# Reshaping a minibinder for an AbiEi antitoxin domain

A tryptophan stands out from a largely hydrophobic strand in the target, a bacterial AbiEi antitoxin C-terminal domain-containing protein. That strand, with nearby helices and loops, forms the site for an 84-residue minibinder.

Target sequence: MVRFLWCILKVSSPALTMLDLVKYESSVGYLERSAKVIYELAEVVEVDELEPLFPLFSTRALQRLEYILEKVVQESRLHPAVFSFLKDHTLKYIPLISNYDGIVIERDDKWKIDVNEEMQIEV

Starting binder: RRLLGRRRYPMLVHLRIGGVPYLMLLILDENGNYEFELYRVDEETDDIVPVTISQEVADKIVEAAKEVMGLDPGAEVKLPIEVQ

Folding the sequences together gives this model.
Amino acid sequence: MVRFLWCILKVSSPALTMLDLVKYESSVGYLERSAKVIYELAEVVEVDELEPLFPLFSTRALQRLEYILEKVVQESRLHPAVFSFLKDHTLKYIPLISNYDGIVIERDDKWKIDVNEEMQIEV
Amino acid sequence: RRLLGRRRYPMLVHLRIGGVPYLMLLILDENGNYEFELYRVDEETDDIVPVTISQEVADKIVEAAKEVMGLDPGAEVKLPIEVQ
């Protein structure tokens, strides 16, 4: 935490950053950039840092995070933990991007995501 | 990776200026230099909204960005948004 005379800065940990990035009701550009950030952070985040944070976030945020980790980023260490937490929850279909009127091009039945924008990251 | 101990990584910074909550997303370009994006948060809805700021607020955001990035006070930082 960095302090100035006129404000307080809070820098989120890598694990908290992952979850904060999918928390906000977002635009297309923001979520694609967030997916790239999540890709970079996945290398330094441990499951035991991420799991305790899950109860602090909505099912919607966790559905988006799981989709991004599994289908967009294609990492294998973290997304099983999100799945394990969510398996006891009743999931509802949500749009991948909330504030976007795009046509649903695909419905992901596993995580109840209406994919309303193709998302890809440069690796 | 963790063994190197010096790796830079993306950062999300929450800051509040004059009671207004901002998000600053610091990302690395292909040269390893930070770029950032700025958002304002509507805390009632968690919506991210377009940012239009005064020069006074812009100066404070630039100061905060330099501190987080570890840059000299005289360094130039480009704002990614319109300033009034």

All structures and binding outcomes here are computed, not measured.

At the start, the binder's first strand pairs with the backbone of target Lys10 and Ser12, while its next strands cover target Tyr24, Tyr30 and Arg33. Each candidate is compared with the incumbent, the best design so far. Residues belong to the binder unless marked as the target's.

## L15K+R16Q

Problem: Does L15K+R16Q reduce binding to the target?

Solution: Yes, predicted binding falls sharply. In the first strand, Leu15 rests against target Leu9, while Arg16 only grazes the target. The candidate cannot be placed reliably, so its contacts are unknown. A charge at the hydrophobic position 15 is a plausible cause.

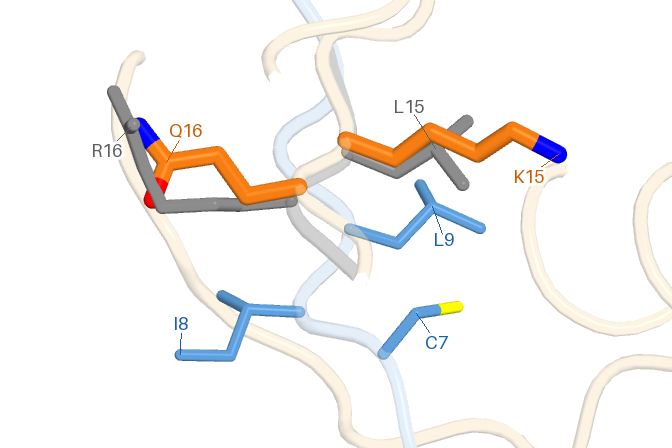
L15K+R16Q beside target Cys7, Ile8 and Leu9, with old side chains gray, new ones orange and target residues blue. Throughout, dashed lines are the polar contacts of just the one model drawn; only those that persist from model to model count as bonds in the text.

## P73L+A75E

Problem: Is the P73L+A75E candidate a stronger binder, a weaker binder, or unchanged?

Solution: A much stronger binder in the prediction, and the new incumbent. Neither loop position had a steady contact before. Now Leu73 meets target Val11 and Ser13, while Glu75 brushes target Leu9 and Lys10. The binder shifts: Ile17 moves from target Trp6 to target Leu5 and Cys7, and Gly18 gains a backbone hydrogen bond with target Trp6. Better pairing along the target strand may explain the gain.

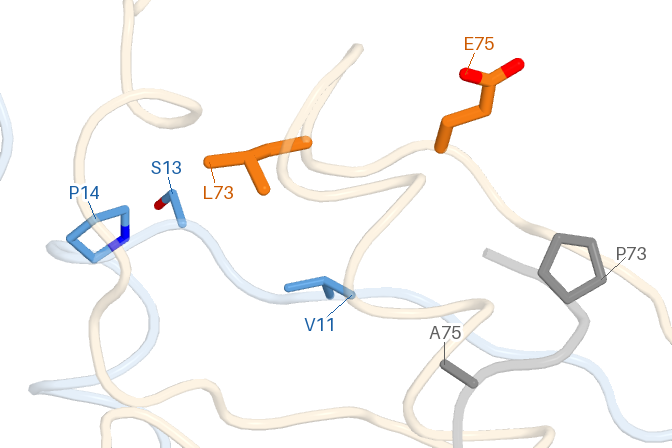
P73L+A75E near target Val11, Ser13 and Pro14, with the old binder laid onto the new pose.

## I61Y+K78Y

Problem: How does I61Y+K78Y rate as a modification?

Solution: Very harmful to predicted binding. Ile61, in the helix, contacts target Cys7, whereas Tyr61 only skims target Leu9. In the fifth strand, Tyr78 keeps lysine's contact with target Trp6 and adds target Ile8. Ile17 loses target Leu5 and Leu79 loses target Cys7, suggesting that the added bulk disturbs close packing.

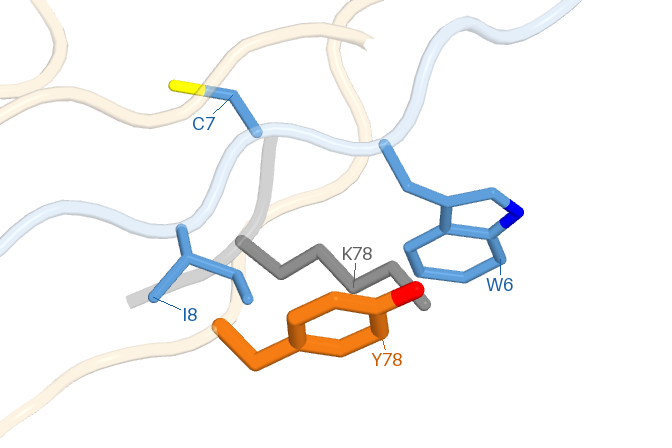
K78Y beside target Trp6, Cys7 and Ile8.

## A65Y+K78N

Problem: Any binding penalty from A65Y+K78N?

Solution: Yes, a large predicted penalty. Tyr65 reaches from the helix to target Val11, which alanine hardly touched, but Met11 and Val13 lose that same valine, perhaps crowded out by the ring. The shorter Asn78 also gives up most of lysine's contact with target Trp6.

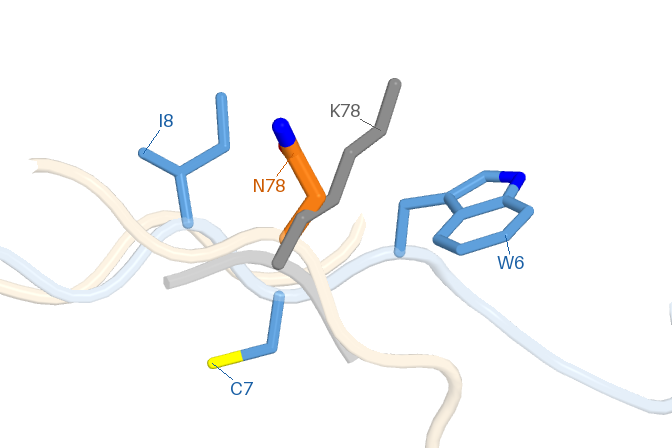
K78N beside target Trp6, Cys7 and Ile8.

## M11E+L12N

Problem: Is binding diminished in the M11E+L12N candidate?

Solution: Yes, modelled binding is diminished. Glu11 still meets target Val11, as methionine did. Asn12 keeps the backbone bond to target Ser12 and adds a hydrogen bond with target Thr17, but lacks leucine's packing against target Asp20 and Leu21. This first-strand stretch appears to prefer nonpolar side chains.

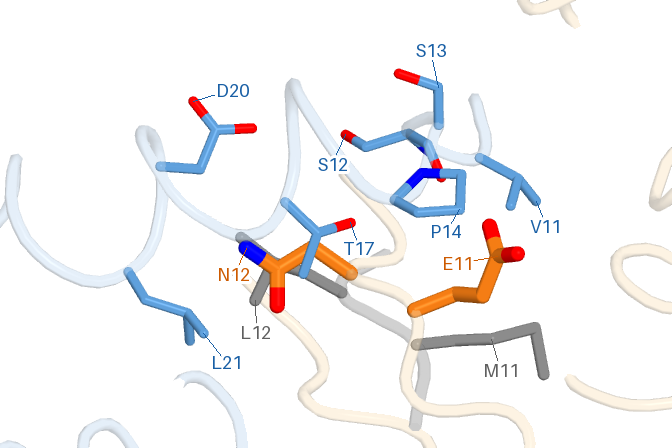
M11E+L12N among target Val11, Ser12, Thr17, Asp20 and Leu21.

## I61Q+P80L

Problem: How does I61Q+P80L change binding?

Solution: It severely erodes predicted binding. In the incumbent, Ile61 lies against target Cys7 and the fifth strand's Pro80 against target Trp6. No dependable arrangement emerges for the candidate, so contacts cannot show whether the polar glutamine or the loss of proline's rigid ring matters more.

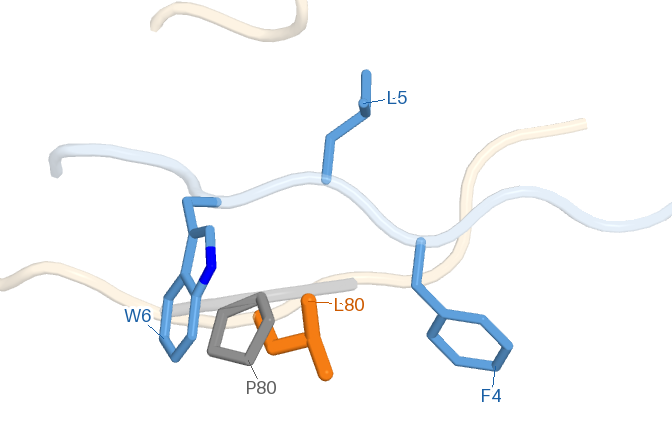
P80L with target Phe4, Leu5 and Trp6.

## Y39M+D46Q

Problem: Does Y39M+D46Q reduce binding to the target?

Solution: Yes, it reduces computed binding. In the third strand, Met39 preserves tyrosine's contact with target Tyr30. In the fourth, Gln46 keeps the backbone bond to target Glu25 but loses aspartate's packing against target Lys23 and Tyr24. That loss may contribute, along with thinner contacts at Leu12 and Val13.

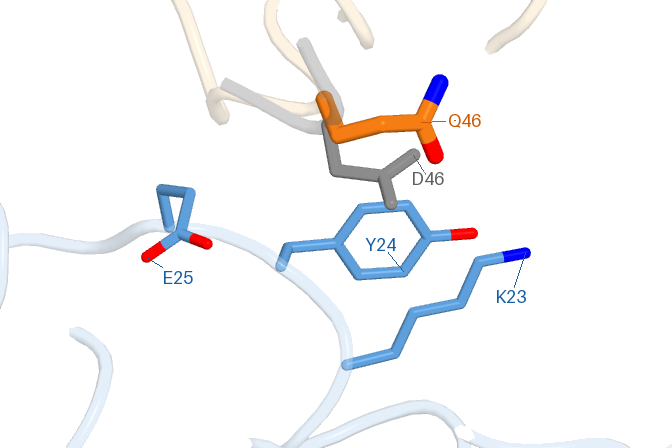
D46Q beside target Lys23, Tyr24 and Glu25.

## V13E+K78Q

Problem: Where does V13E+K78Q belong: stronger binder, weaker binder, or no change?

Solution: A much weaker binder, by prediction. Val13 sits against target Leu9 and Val11, a poor setting for a carboxylate. Glu13 loses the valine and bonds to the backbone of target Ser12, while Leu12 and His14 lose their bonds to that serine. Gln78 retains target Trp6, so position 13 is the likelier cause.

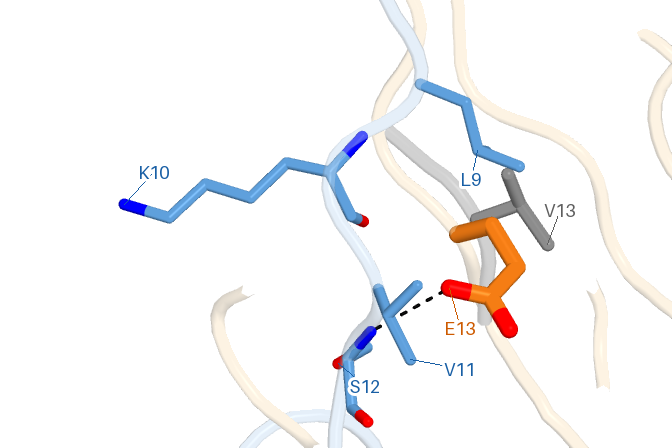
V13E beside target Leu9, Lys10, Val11 and Ser12.

## L12F+V68W

Problem: How should L12F+V68W be rated for binding?

Solution: Very harmful, the prediction says. Phe12 keeps leucine's partners, target Ser12, Thr17, Asp20 and Leu21, and Trp68 in the helix still touches target Val11. Elsewhere, Val13 loses target Val11, Val41 loses target Tyr24, and Asp46 loses its bond to target Glu25. The larger rings may prop the surfaces apart.

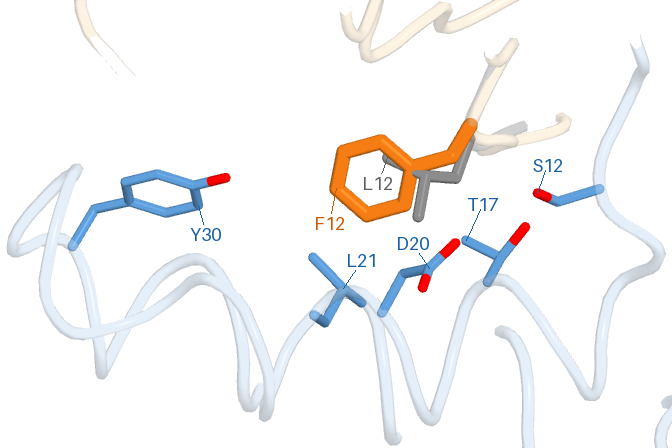
L12F among target Ser12, Thr17, Asp20, Leu21 and Tyr30.

## E75A+E82S

Problem: Any binding penalty from E75A+E82S?

Solution: None is predicted, and no bonus either, so the incumbent stays. Either residue at position 75 only grazes target Leu9 and Lys10. In the fifth strand, Ser82 keeps target Phe4 but drops target Val2. Restoring Ala75 without evident cost hints that Leu73 mattered more in the earlier gain, although its contact with target Val11 lapses here.

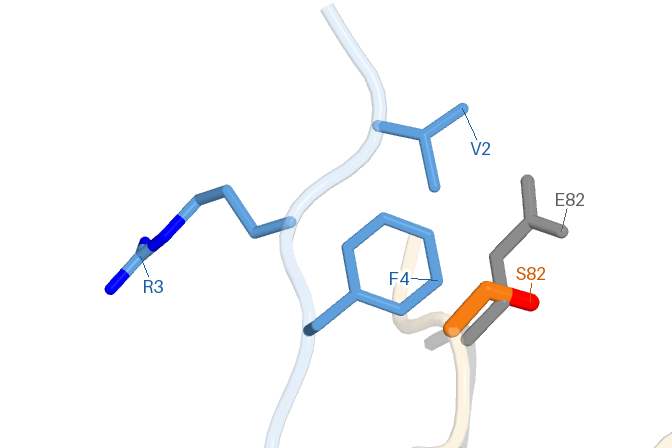
E82S near target Val2, Arg3 and Phe4.

## I17L+I81M

Problem: Is binding diminished with I17L+I81M?

Solution: Yes, expected binding is diminished. Both isoleucines nestle against target Leu5 and Cys7. Leu17 keeps both partners, while Met81 keeps its backbone bond to target Leu5 but no longer packs against it. Isoleucine's branched shape favors strands and may hold this patch more firmly than other hydrophobic side chains do.

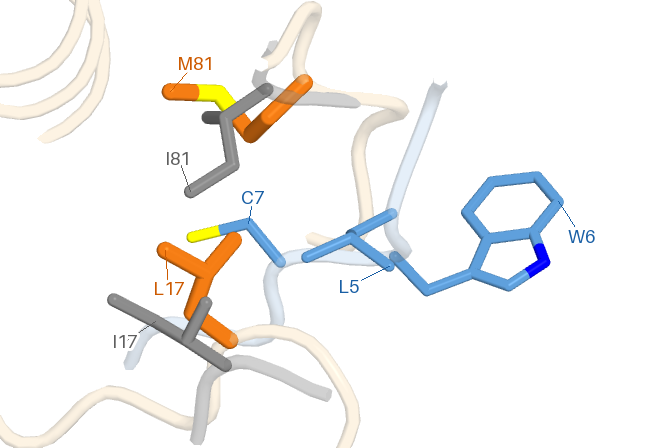
I17L+I81M beside target Leu5, Trp6 and Cys7.

## D46Y+K78M

Problem: Briefly, what does D46Y+K78M do to binding?

Solution: It leaves predicted binding about as is, and is not carried forward. Tyr46 reproduces aspartate's contacts with target Lys23, Tyr24 and Glu25. Met78 lies against target Trp6 as lysine did. Packing seems to matter more than charge at these positions.

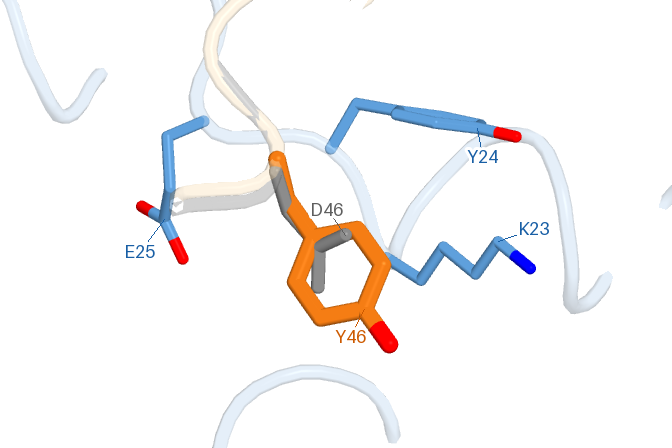
D46Y beside target Lys23, Tyr24 and Glu25.

## G18K+I81D

Problem: Does G18K+I81D reduce binding to the target?

Solution: Yes, modelled binding drops steeply. Lys18 loses the backbone bond that the loop glycine made with target Trp6. Asp81 merely brushes target Arg3, giving up isoleucine's backbone bond to target Leu5 and its hydrophobic packing. Either replacement could loosen the strand pairing.

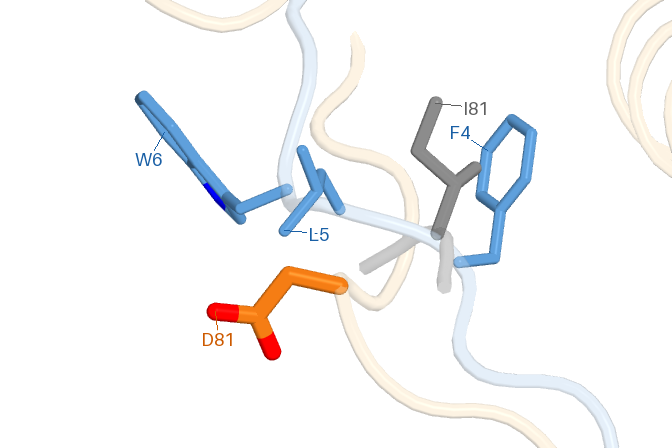
I81D near target Phe4, Leu5 and Trp6, with the old binder laid onto the new pose.

## L15M+D46E

Problem: Does L15M+D46E give a stronger binder, a weaker one, or no change?

Solution: A weaker one, as computed. Met15 keeps target Leu9 and adds target Cys7. Glu46 forms a salt bridge with target Lys23 but leaves target Tyr24, while Val13 and Gly74 lose their hold on target Val11. The new charge pair apparently cannot repay those losses.

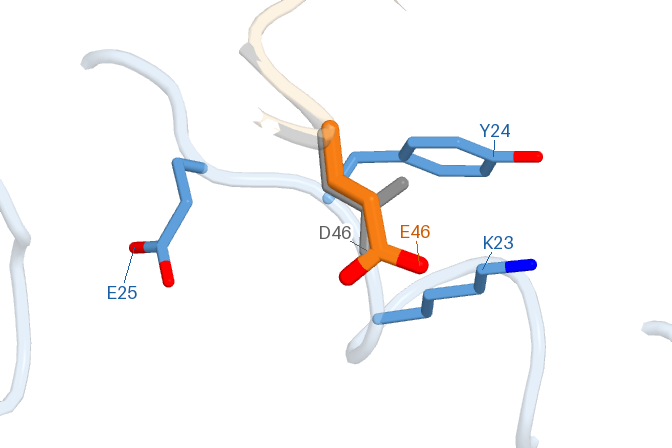
D46E beside target Lys23, Tyr24 and Glu25.

## T45K+I81D

Problem: How does T45K+I81D rate as a modification?

Solution: Very harmful to expected binding. The loop residue Thr45 only skims target Glu25, so Lys45 forfeits little by having no steady partner. Asp81 loses target Leu5 and Cys7 altogether, and the binder shifts. This second steep fall with I81D suggests that the patch tolerates charge poorly.

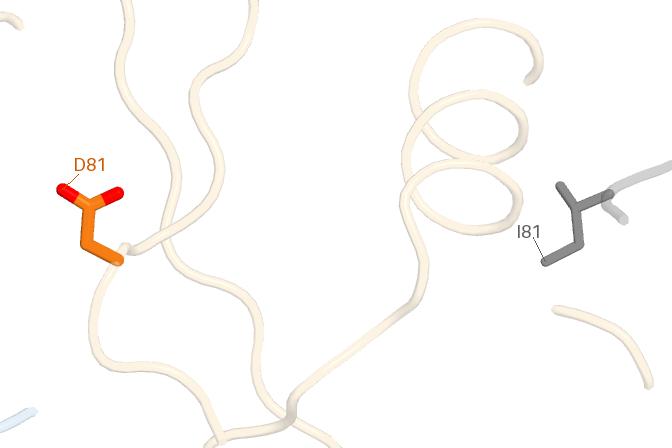
I81D with the old binder laid onto the new pose and no target residue near enough to draw.

## R16T+L23P

Problem: Any binding penalty from R16T+L23P?

Solution: Yes, a heavy one is predicted. Thr16 retains arginine's backbone bond to target Ile8, and Pro23 still meets target Tyr24. However, Gly18 loses its bond to target Trp6, and Asp46 slips off target Lys23 and Tyr24. Proline lacks a backbone hydrogen-bond donor and may distort the second strand.

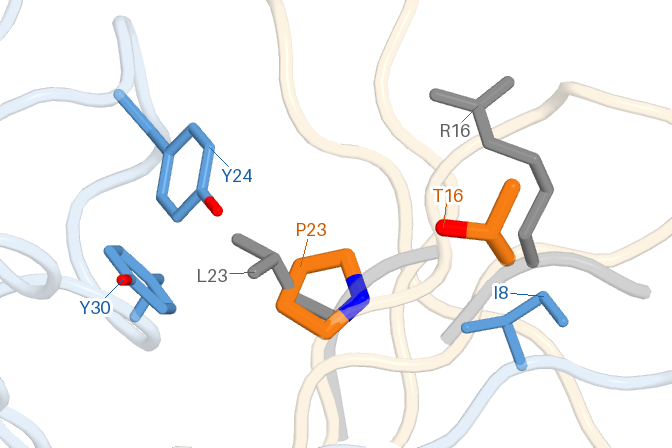
R16T+L23P with target Ile8, Tyr24 and Tyr30.

## P10I+Y39M

Problem: Is binding diminished in the P10I+Y39M candidate?

Solution: No, predicted binding is about level, and the incumbent stays. In the first strand, Ile10 keeps proline's contact with target Val37 and trades target Leu41 for target Glu40. Met39 again meets target Tyr30. Its tolerance here points toward D46Q as the liability in Y39M+D46Q, unless Ile10 is compensating.

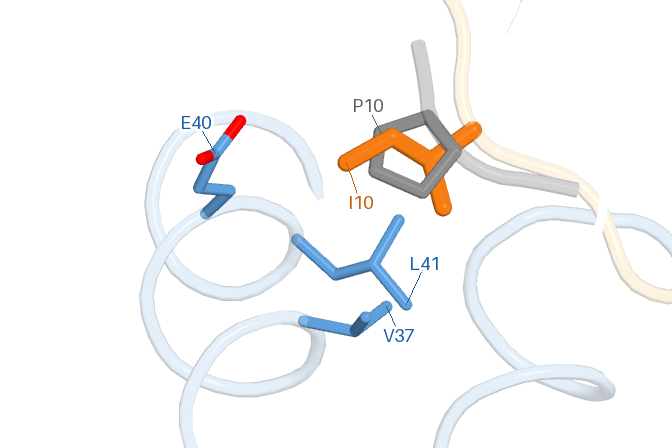
P10I beside target Val37, Glu40 and Leu41.

## H14Y+R16Y

Problem: In short, how does H14Y+R16Y change binding?

Solution: It greatly erodes computed binding. Both first-strand positions keep their backbone bonds, to target Lys10 and Ile8 respectively. His14 also hydrogen-bonds to target Ser12 and Asp20, whereas Tyr14 adds packing but keeps only the aspartate bond. The compact histidine may bridge target strand and helix better, though Tyr16 could share the blame.

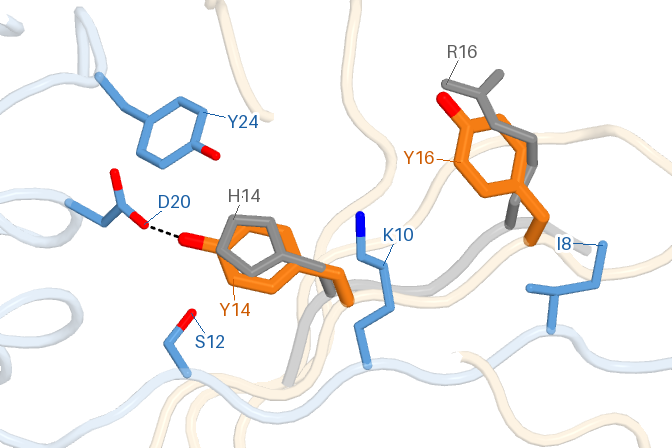
H14Y+R16Y among target Ile8, Lys10, Ser12, Asp20 and Tyr24.

## Y39W+G74D

Problem: Does Y39W+G74D reduce binding to the target?

Solution: No, it increases predicted binding, and this candidate becomes the incumbent. Trp39 meets target Tyr30 as tyrosine did, possibly covering it better with a broader ring. In the loop, Asp74 gives up glycine's backbone bond to target Val11 and only grazes target Lys10. The contacts do not clearly explain the gain.

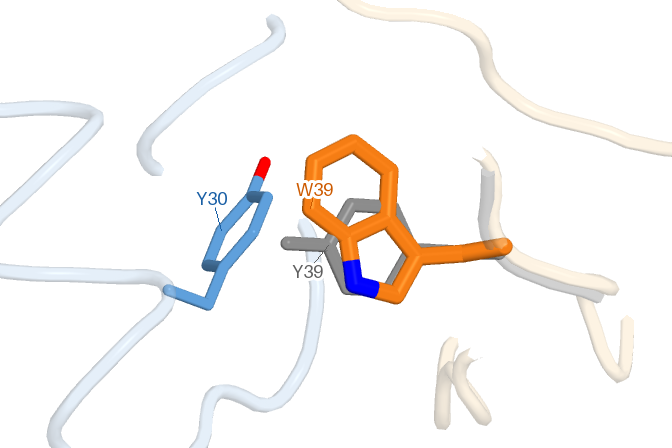
Y39W beside target Tyr30.

## The design with P73L+A75E+Y39W+G74D

The best design overall carries these four replacements and is predicted to bind far better than the start, with a confidently modelled interface.

Final binder: RRLLGRRRYPMLVHLRIGGVPYLMLLILDENGNYEFELWRVDEETDDIVPVTISQEVADKIVEAAKEVMGLDLDEEVKLPIEVQ

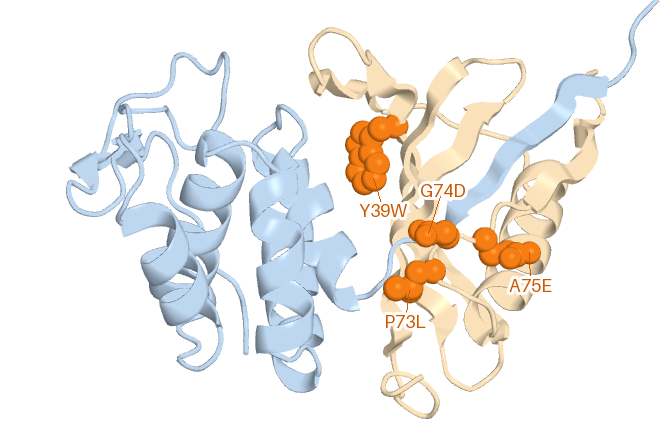
The final complex, with the target pale blue, the binder pale orange and side chains that differ from the start as orange spheres.

## What does this target want from a binder?

The predictions favor backbone pairing along both edges of the target strand, through binder positions 12, 14, 16 and 18 on one side and 77, 79, 81 and 83 on the other. They favor moderately sized hydrophobic side chains there: Leu12 against target Leu21, Val13 and Leu15 around target Leu9, and Ile17 and Ile81 by target Cys7. His14 supplies a polar bridge between target Ser12 and Asp20.

Position 39 accepts tyrosine, methionine or tryptophan against target Tyr30, with tryptophan in the best design, which also has leucine at loop position 73. Position 46 does best when it covers both target Lys23 and Tyr24, as aspartate and tyrosine do.

Because replacements come in pairs, these assignments remain inferences. The predictions argue against polar or charged residues in the hydrophobic contacts, bulky rings at positions 12, 61, 65 and 68, and proline within the second strand.